# Designing a minibinder against a bacterial SRPBCC family protein

The target is a bacterial protein of the SRPBCC family, or possibly one domain of it.

Target sequence: MITVALSTTIGAPLARVWRAFDDPAERVAWDDRILGEVLLTPSRAPSRAPSRAPSRPASRLRDREGSPELIRGDAAPRQRREPIRKTSWRFRLGGVPLVMLDETIEADGGGRLVSRLSIGSMQFDQTVTLCRENDESGPRTRVGMKVVARNSIAVIGEVVSRLDVQKIVIEYVDTTLRQIQKYCESEA

Starting minibinder, 64 residues: MKEKKEYERVLKPYKKDGFTVITYKGGSKLYLYRSDKRDMLVYQGDDDDFDIEEFFELFRAVVR

The predicted pose of the binder on its target:
Amino acid sequence: MITVALSTTIGAPLARVWRAFDDPAERVAWDDRILGEVLLTPSRAPSRAPSRAPSRPASRLRDREGSPELIRGDAAPRQRREPIRKTSWRFRLGGVPLVMLDETIEADGGGRLVSRLSIGSMQFDQTVTLCRENDESGPRTRVGMKVVARNSIAVIGEVVSRLDVQKIVIEYVDTTLRQIQKYCESEA
Amino acid sequence: MKEKKEYERVLKPYKKDGFTVITYKGGSKLYLYRSDKRDMLVYQGDDDDFDIEEFFELFRAVVR
Repeated sequence: MITVALSTTIGAPLARVWRAFDDPAERVAWDDRILGEVLLTPSRAPSRAPSRAPSRPASRLRDREGSPELIRGDAAPRQRREPIRKTSWRFRLGGVPLVMLDETIEADGGGRLVSRLSIGSMQFDQTVTLCRENDESGPRTRVGMKVVARNSIAVIGEVVSRLDVQKIVIEYVDTTLRQIQKYCESEA
Repeated sequence: MKEKKEYERVLKPYKKDGFTVITYKGGSKLYLYRSDKRDMLVYQGDDDDFDIEEFFELFRAVVR
């Protein structure tokens, strides 16, 4: 198991840094490792309580507490297993084009973003934490980024089994923070 | 209540390739690097329950 954590300060307001991390459209603008989008099955919106209720909505409230309940029996304590968003890209890592799947597990607009990443066959748990830092020189945001690589990675073909996973994760995190910092600070 | 992670050092911290290296009992290692732009921590070991805030505190205690 390898854990890489990196901290830097970005000279931009928290809300701007947050959008740069959270919005896939913005990620395309600053991450030059993204070669294109890969279409995936849309993330299922649990809001769909799809009409288990008859569509006669006019009585929405009458079902008061008597709601026929739905699925009982899974109080998922580690409920974070279902992503709230999935995004897929063609992603260049170490000069090799791979598929990156980014599954957002938590997105707290107050400064916490938790994701599960697959880049090729490598799987990572990622946590980004933002904290506002007041300074006389202007708004600044401290960014903490932690990436944990837990598993052996099966890639397309066996050649990659000899890659230095630690070096790959360090480069991934460092490049991510460097590019997003340049983006947020450039006012472009 | 979570107590601070207890790291029993085997050797004094030392420098290698720009990193400050801390070796703990059991063979796990912590590599610390600070530049004017970034603070980086790399952990090699079986423990992964530290959080980012504890990371910052440890980093400030060891590296300036």

The site centres on the target's first strand, Ile2 to Thr8. On one side lies a helical surface bearing Gln166, Ile170, Asp174 and Arg178, and on the other a strand bearing Gly144 and Lys146. The binder's fourth strand pairs with the target's first, backbone to backbone.

All structures and effects here come from computation, and none has been confirmed by experiment. Each design is compared with the parent, the leading sequence at that point.

## The paired strand and its surroundings

Q: Would M40A be a predicted step backward for this binder?

A: Yes, predicted binding worsens. The binder's Met40, on the paired strand, rests against target Leu6 and Ile170. With alanine, the complex cannot be placed reliably. A methyl group is probably too short to fill the hydrophobic space between the target's strand and helix.

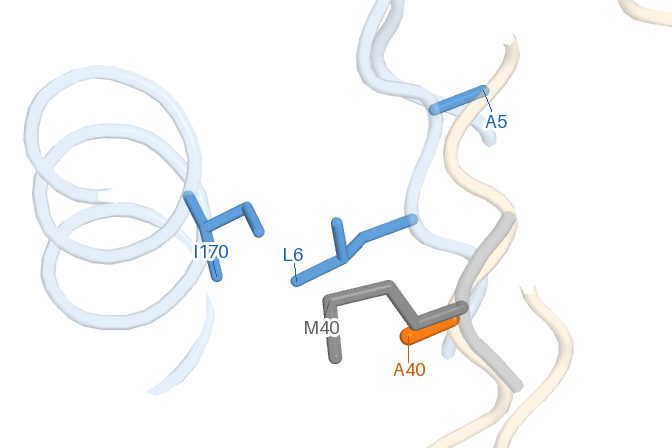
M40A near target Ala5, Leu6 and Ile170, with the old side chain gray, the new one orange and target residues blue. Only one of the repeated predictions is pictured each time, with dashes for its possible hydrogen bonds; the discussion ignores those that don't recur across predictions.

Q: Is F50L expected to improve, impair or maintain binding?

A: It likely maintains it, and the parent stays. Leucine keeps the contact that the binder's loop residue Phe50 makes with target Thr3. A backbone hydrogen bond to target Lys146 disappears, as does binder Arg38's packing against target Arg178, at no evident cost.

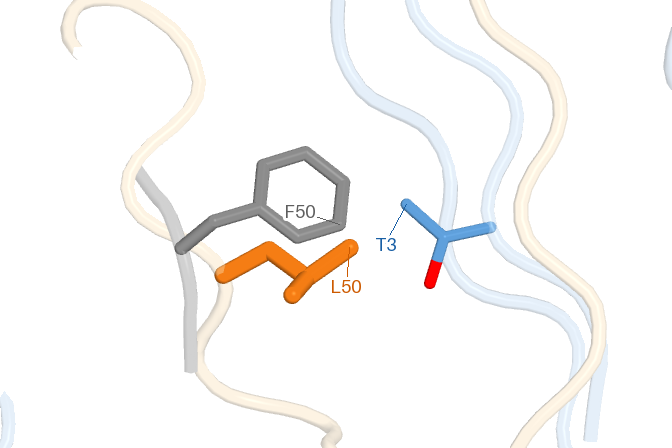
F50L beside target Thr3.

Q: If the parent acquires R38I, which way does predicted binding move?

A: Probably nowhere. At the start of the paired strand, binder Arg38 lies against target Leu6 and Arg178 and forms a salt bridge with Asp174. Isoleucine keeps only the Leu6 contact, so the salt bridge appears dispensable. The swap is not kept.

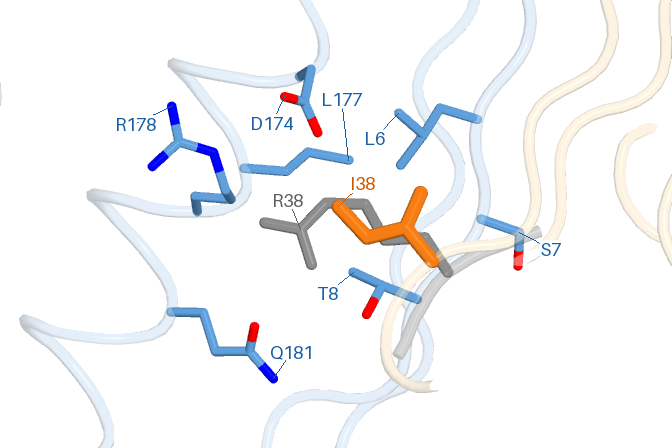
R38I with nearby target residues, including Leu6, Asp174 and Arg178.

Q: Would replacing the parent with E6R+V10I improve the modelled binding?

A: No, it is a lateral change, and neither swap is adopted. Binder position 6 sits in the first helix and position 10 in a loop. Neither touches the target consistently, before or after.

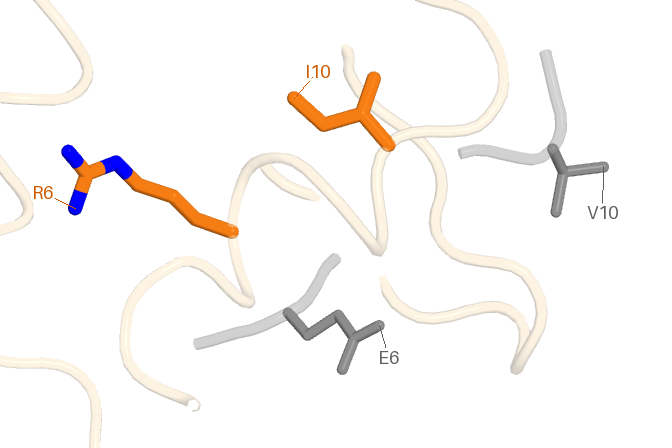
E6R+V10I, with the old binder laid onto the new pose and no target residue close enough to draw.

## The ends of the paired strand

Q: Would Q44L set predicted binding back?

A: Yes, it worsens. Binder Gln44, at the end of the paired strand, hydrogen-bonds to Gln166 on the target's helix. Leucine's side chain cannot make that bond, which may be why the variant has no dependable modelled position.

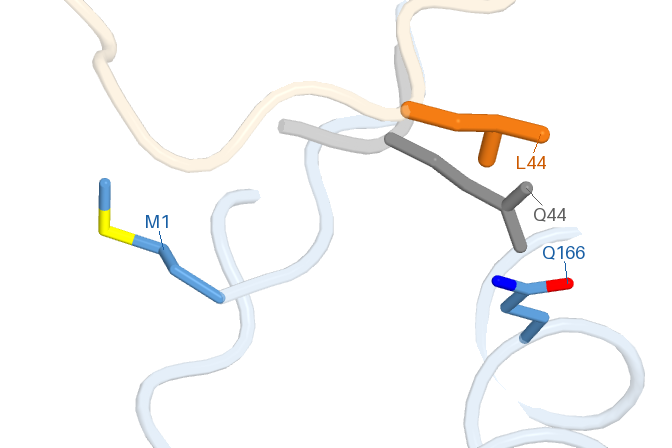
Q44L near target Met1 and Gln166.

Q: Should we expect G45A+F56L to improve, impair or maintain binding?

A: It likely impairs it. Binder Gly45, in the loop after the strand, grazes target Met1, while Phe56, in the binder's second helix, leans on target Ser7. The variant's placement is uncertain. Alanine may restrict a turn that needs glycine's flexibility, but this design cannot separate the two swaps.

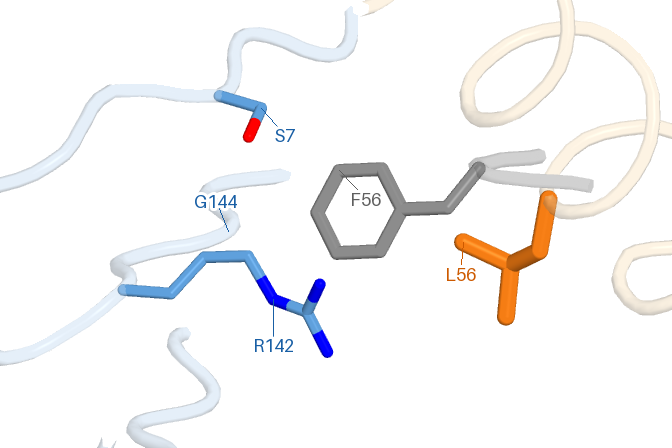
F56L near target Ser7, Arg142 and Gly144, with the variant laid onto the earlier design's pose.

Q: Suppose the parent takes on K37M+R38G+D48Y. Where does predicted binding go?

A: Upward, most likely, and this becomes the parent. Binder Lys37, in the loop before the strand, offers just a backbone hydrogen bond to target Thr8. Met37 keeps it and nestles among target Leu6, Thr8, Leu177, Arg178 and Gln181. Gly38 gives up arginine's contacts and only brushes target Leu6 and Ser7, while binder Asp36 gains a salt bridge to target Arg178. In the loop beyond the strand, Tyr48 loses aspartate's contact with target Met1 and its salt bridge to Arg150.

A flexible, nonpolar methionine suits the patch around Leu6 and Leu177, and glycine may make room for it, though no swap can be credited alone.

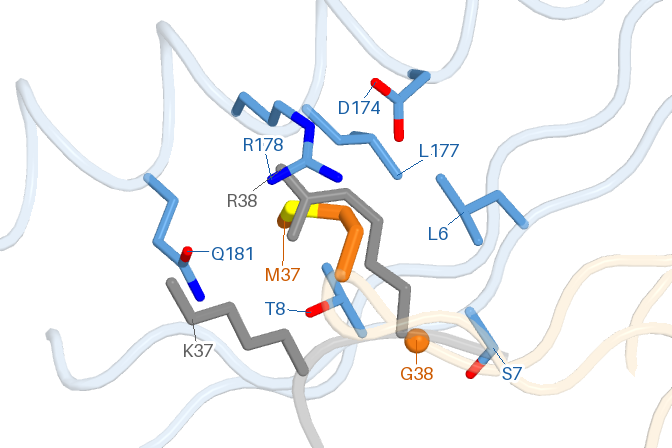
K37M+R38G with nearby target residues, including Leu6, Thr8, Leu177, Arg178 and Gln181.

## Along the strand and its neighbours

Q: Would trading the parent for V42E+D49E strengthen predicted binding?

A: No, it is a large setback, leaving no trustworthy model of the complex. Binder Val42 fits against target Val4, Gln166 and Ile170, whereas loop residue Asp49 only skims target Lys146. Forcing a charge into valine's largely hydrophobic site is the likelier cause, although it is not tested separately.

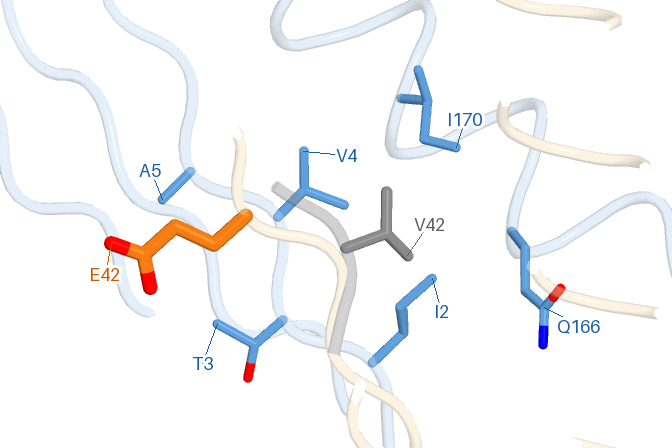
V42E with nearby target residues, including Val4, Gln166 and Ile170.

Q: Would S35R be a step backward in the predictions?

A: Yes, a long one. Ser35, on the binder's third strand, makes only glancing contact with target Leu6, yet with arginine the binder no longer docks convincingly. So light a contact does not explain the loss. A long, charged side chain may simply not fit there.

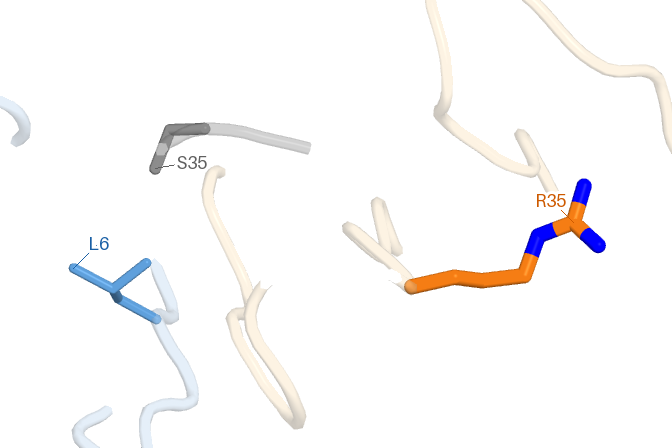
S35R near target Leu6, with the variant laid onto the earlier design's pose.

Q: Does L41V+G45L+F50L improve, impair or maintain predicted binding?

A: It likely impairs it. On the paired strand, Val41 preserves leucine's backbone pairing with target Ala5. In this parent, Gly45 makes a backbone hydrogen bond with target Met1, which Leu45 exchanges for faint contacts with Met1, Thr3 and Val148. Leu50 loses the Thr3 contact and the bond to Lys146. New packing by binder Met40 on target Val4, and binder Tyr43 on target Thr3, does not compensate.

F50L alone was neutral earlier, and both designs that replace Gly45 fare worse. That casts suspicion on position 45 without proving it responsible.

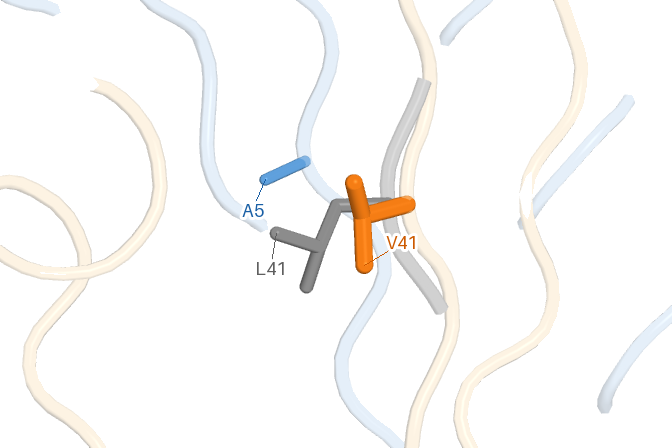
L41V beside target Ala5.

## The binder's helices

Q: With D39N+F56L added to the parent, which direction does modelled binding take?

A: It probably stays flat, so the parent is retained. Asn39 pairs with target Ser7 as aspartate does, through the backbone. In the second helix, Leu56 has only a light hold on target Ser7 and Arg142. Binder Met40 and Gln44 add contacts with target Val4 and Ile2, respectively. Tolerance of F56L here points further toward G45A as the earlier problem.

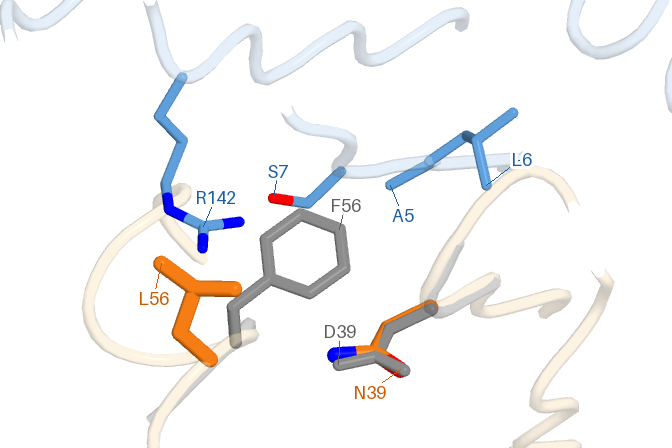
D39N+F56L near target Ala5, Leu6, Ser7 and Arg142.

Q: Would E3M+F55L be a predicted upgrade on the parent?

A: Yes, an improvement, and both swaps carry forward. Binder position 3, in the first helix, has no lasting target contact with either side chain. In the second helix, Phe55 sits against target Ala5, while the smaller Leu55 just grazes Ala5 and Lys146. These contacts do not explain the gain, and either swap could be responsible.

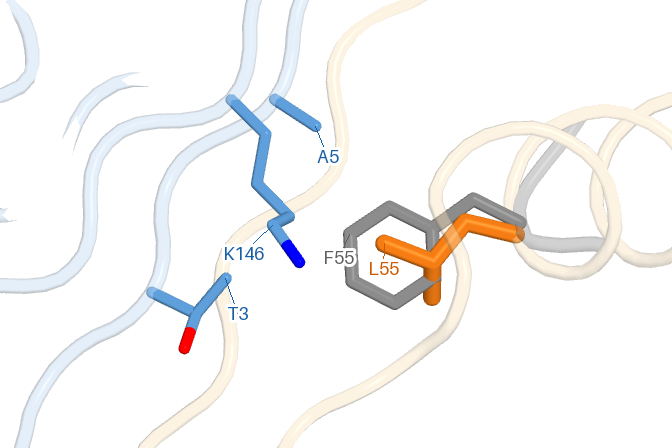
F55L near target Thr3, Ala5 and Lys146.

Q: Would E6R on its own move predicted binding backward?

A: No, it is a step forward and gives the next parent. Binder Arg6, like the glutamate it replaces, makes no regular contact with the target, but binder Asp46 gains a hydrogen bond to the backbone of target Met1. The effect seems indirect. It may also depend on context, since E6R+V10I made no difference to the starting design.

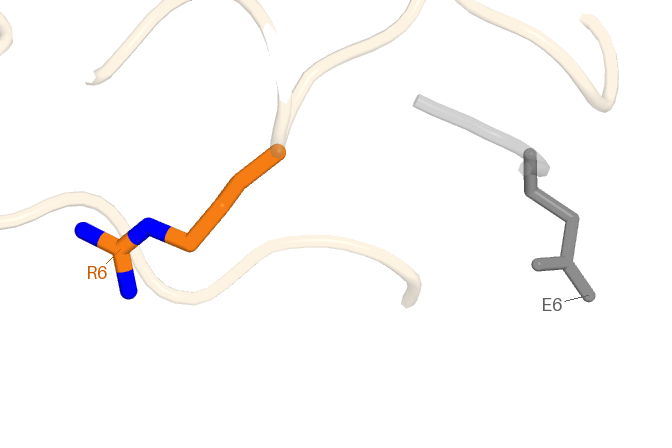
E6R, with the old binder laid onto the new pose and no target residue near enough to show.

## The patch around target Leu6

Q: Is M37N predicted to improve, impair or maintain binding?

A: It likely impairs it severely. Binder Asn37 keeps the backbone bond to target Thr8 and the contact with Arg178, and adds hydrogen bonding to Asp174. However, methionine's packing against Leu6, Thr8, Leu177 and Gln181 is gone. Binder Asp46 also loses its bond to target Met1, which Asp47 now touches. This single swap suggests that nonpolar bulk is worth more here than added hydrogen bonds.

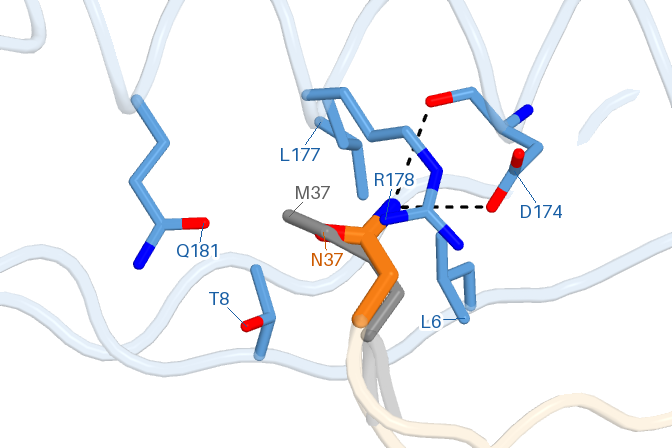
M37N among target Leu6, Thr8, Asp174, Leu177, Arg178 and Gln181.

Q: If the parent gains V10I+G38I, which way is binding expected to go?

A: Sharply downward, most likely. Binder position 10 remains out of steady contact. Ile38 presses on target Leu6, which glycine only brushes, but binder Met37 loses its packing with Leu6 and Thr8, and Asp36 loses its salt bridge to target Arg178. New contacts from binder Asp47 to target Met1 and from Leu55 to Lys146 do not make up for this.

Isoleucine at 38 was tolerated beside Lys37, so it plausibly competes with Met37 for space, although V10I may contribute.

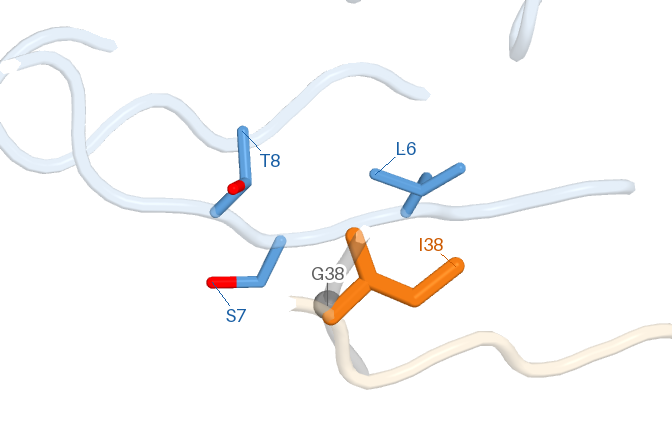
G38I near target Leu6, Ser7 and Thr8.

## What this target wants

The best design overall carries E3M+E6R+K37M+R38G+D48Y+F55L. It is predicted to bind far better than the start, with a confidently modelled interface.

Final sequence: MKMKKRYERVLKPYKKDGFTVITYKGGSKLYLYRSDMGDMLVYQGDDYDFDIEELFELFRAVVR

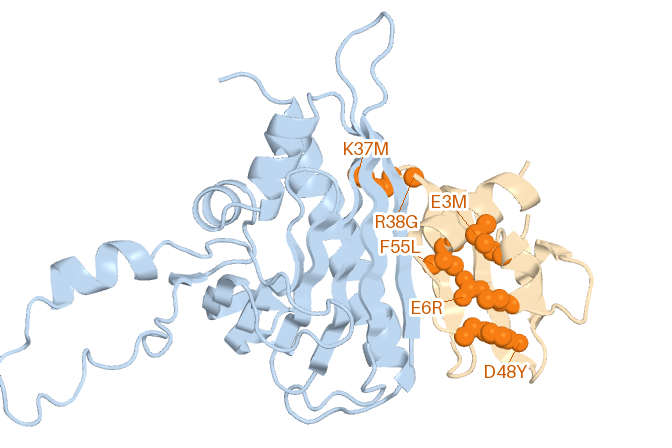
The final complex, with the target pale blue, the binder pale orange and side chains that differ from the start as orange spheres.

The predictions favor a strand that pairs through binder Asp39, Leu41, Tyr43 and Gly45 with target Ser7, Ala5, Thr3 and Met1. Toward the target's helix, they favor nonpolar side chains: Met37 by target Leu6 and Leu177, Met40 by Leu6 and Ile170, and Val42 by Val4 and Ile170. Polar partners sit at the ends, with binder Gln44 meeting target Gln166 and binder Asp36 meeting target Arg178.

On the other side, binder Ile52 covers target Thr129 and Gly144 to Lys146, and Phe56 covers Ala5 to Ser7. Neither 55 nor 56 appears to need an aromatic ring. Binder Arg6 is favored in this background for reasons that remain unclear.

The predictions argue against shortening binder Met40, putting asparagine at 37, arginine at 35 or leucine at 44. On weaker evidence from combined swaps, they also favor keeping charge out of 42, retaining Gly45, and leaving 38 small when methionine occupies 37.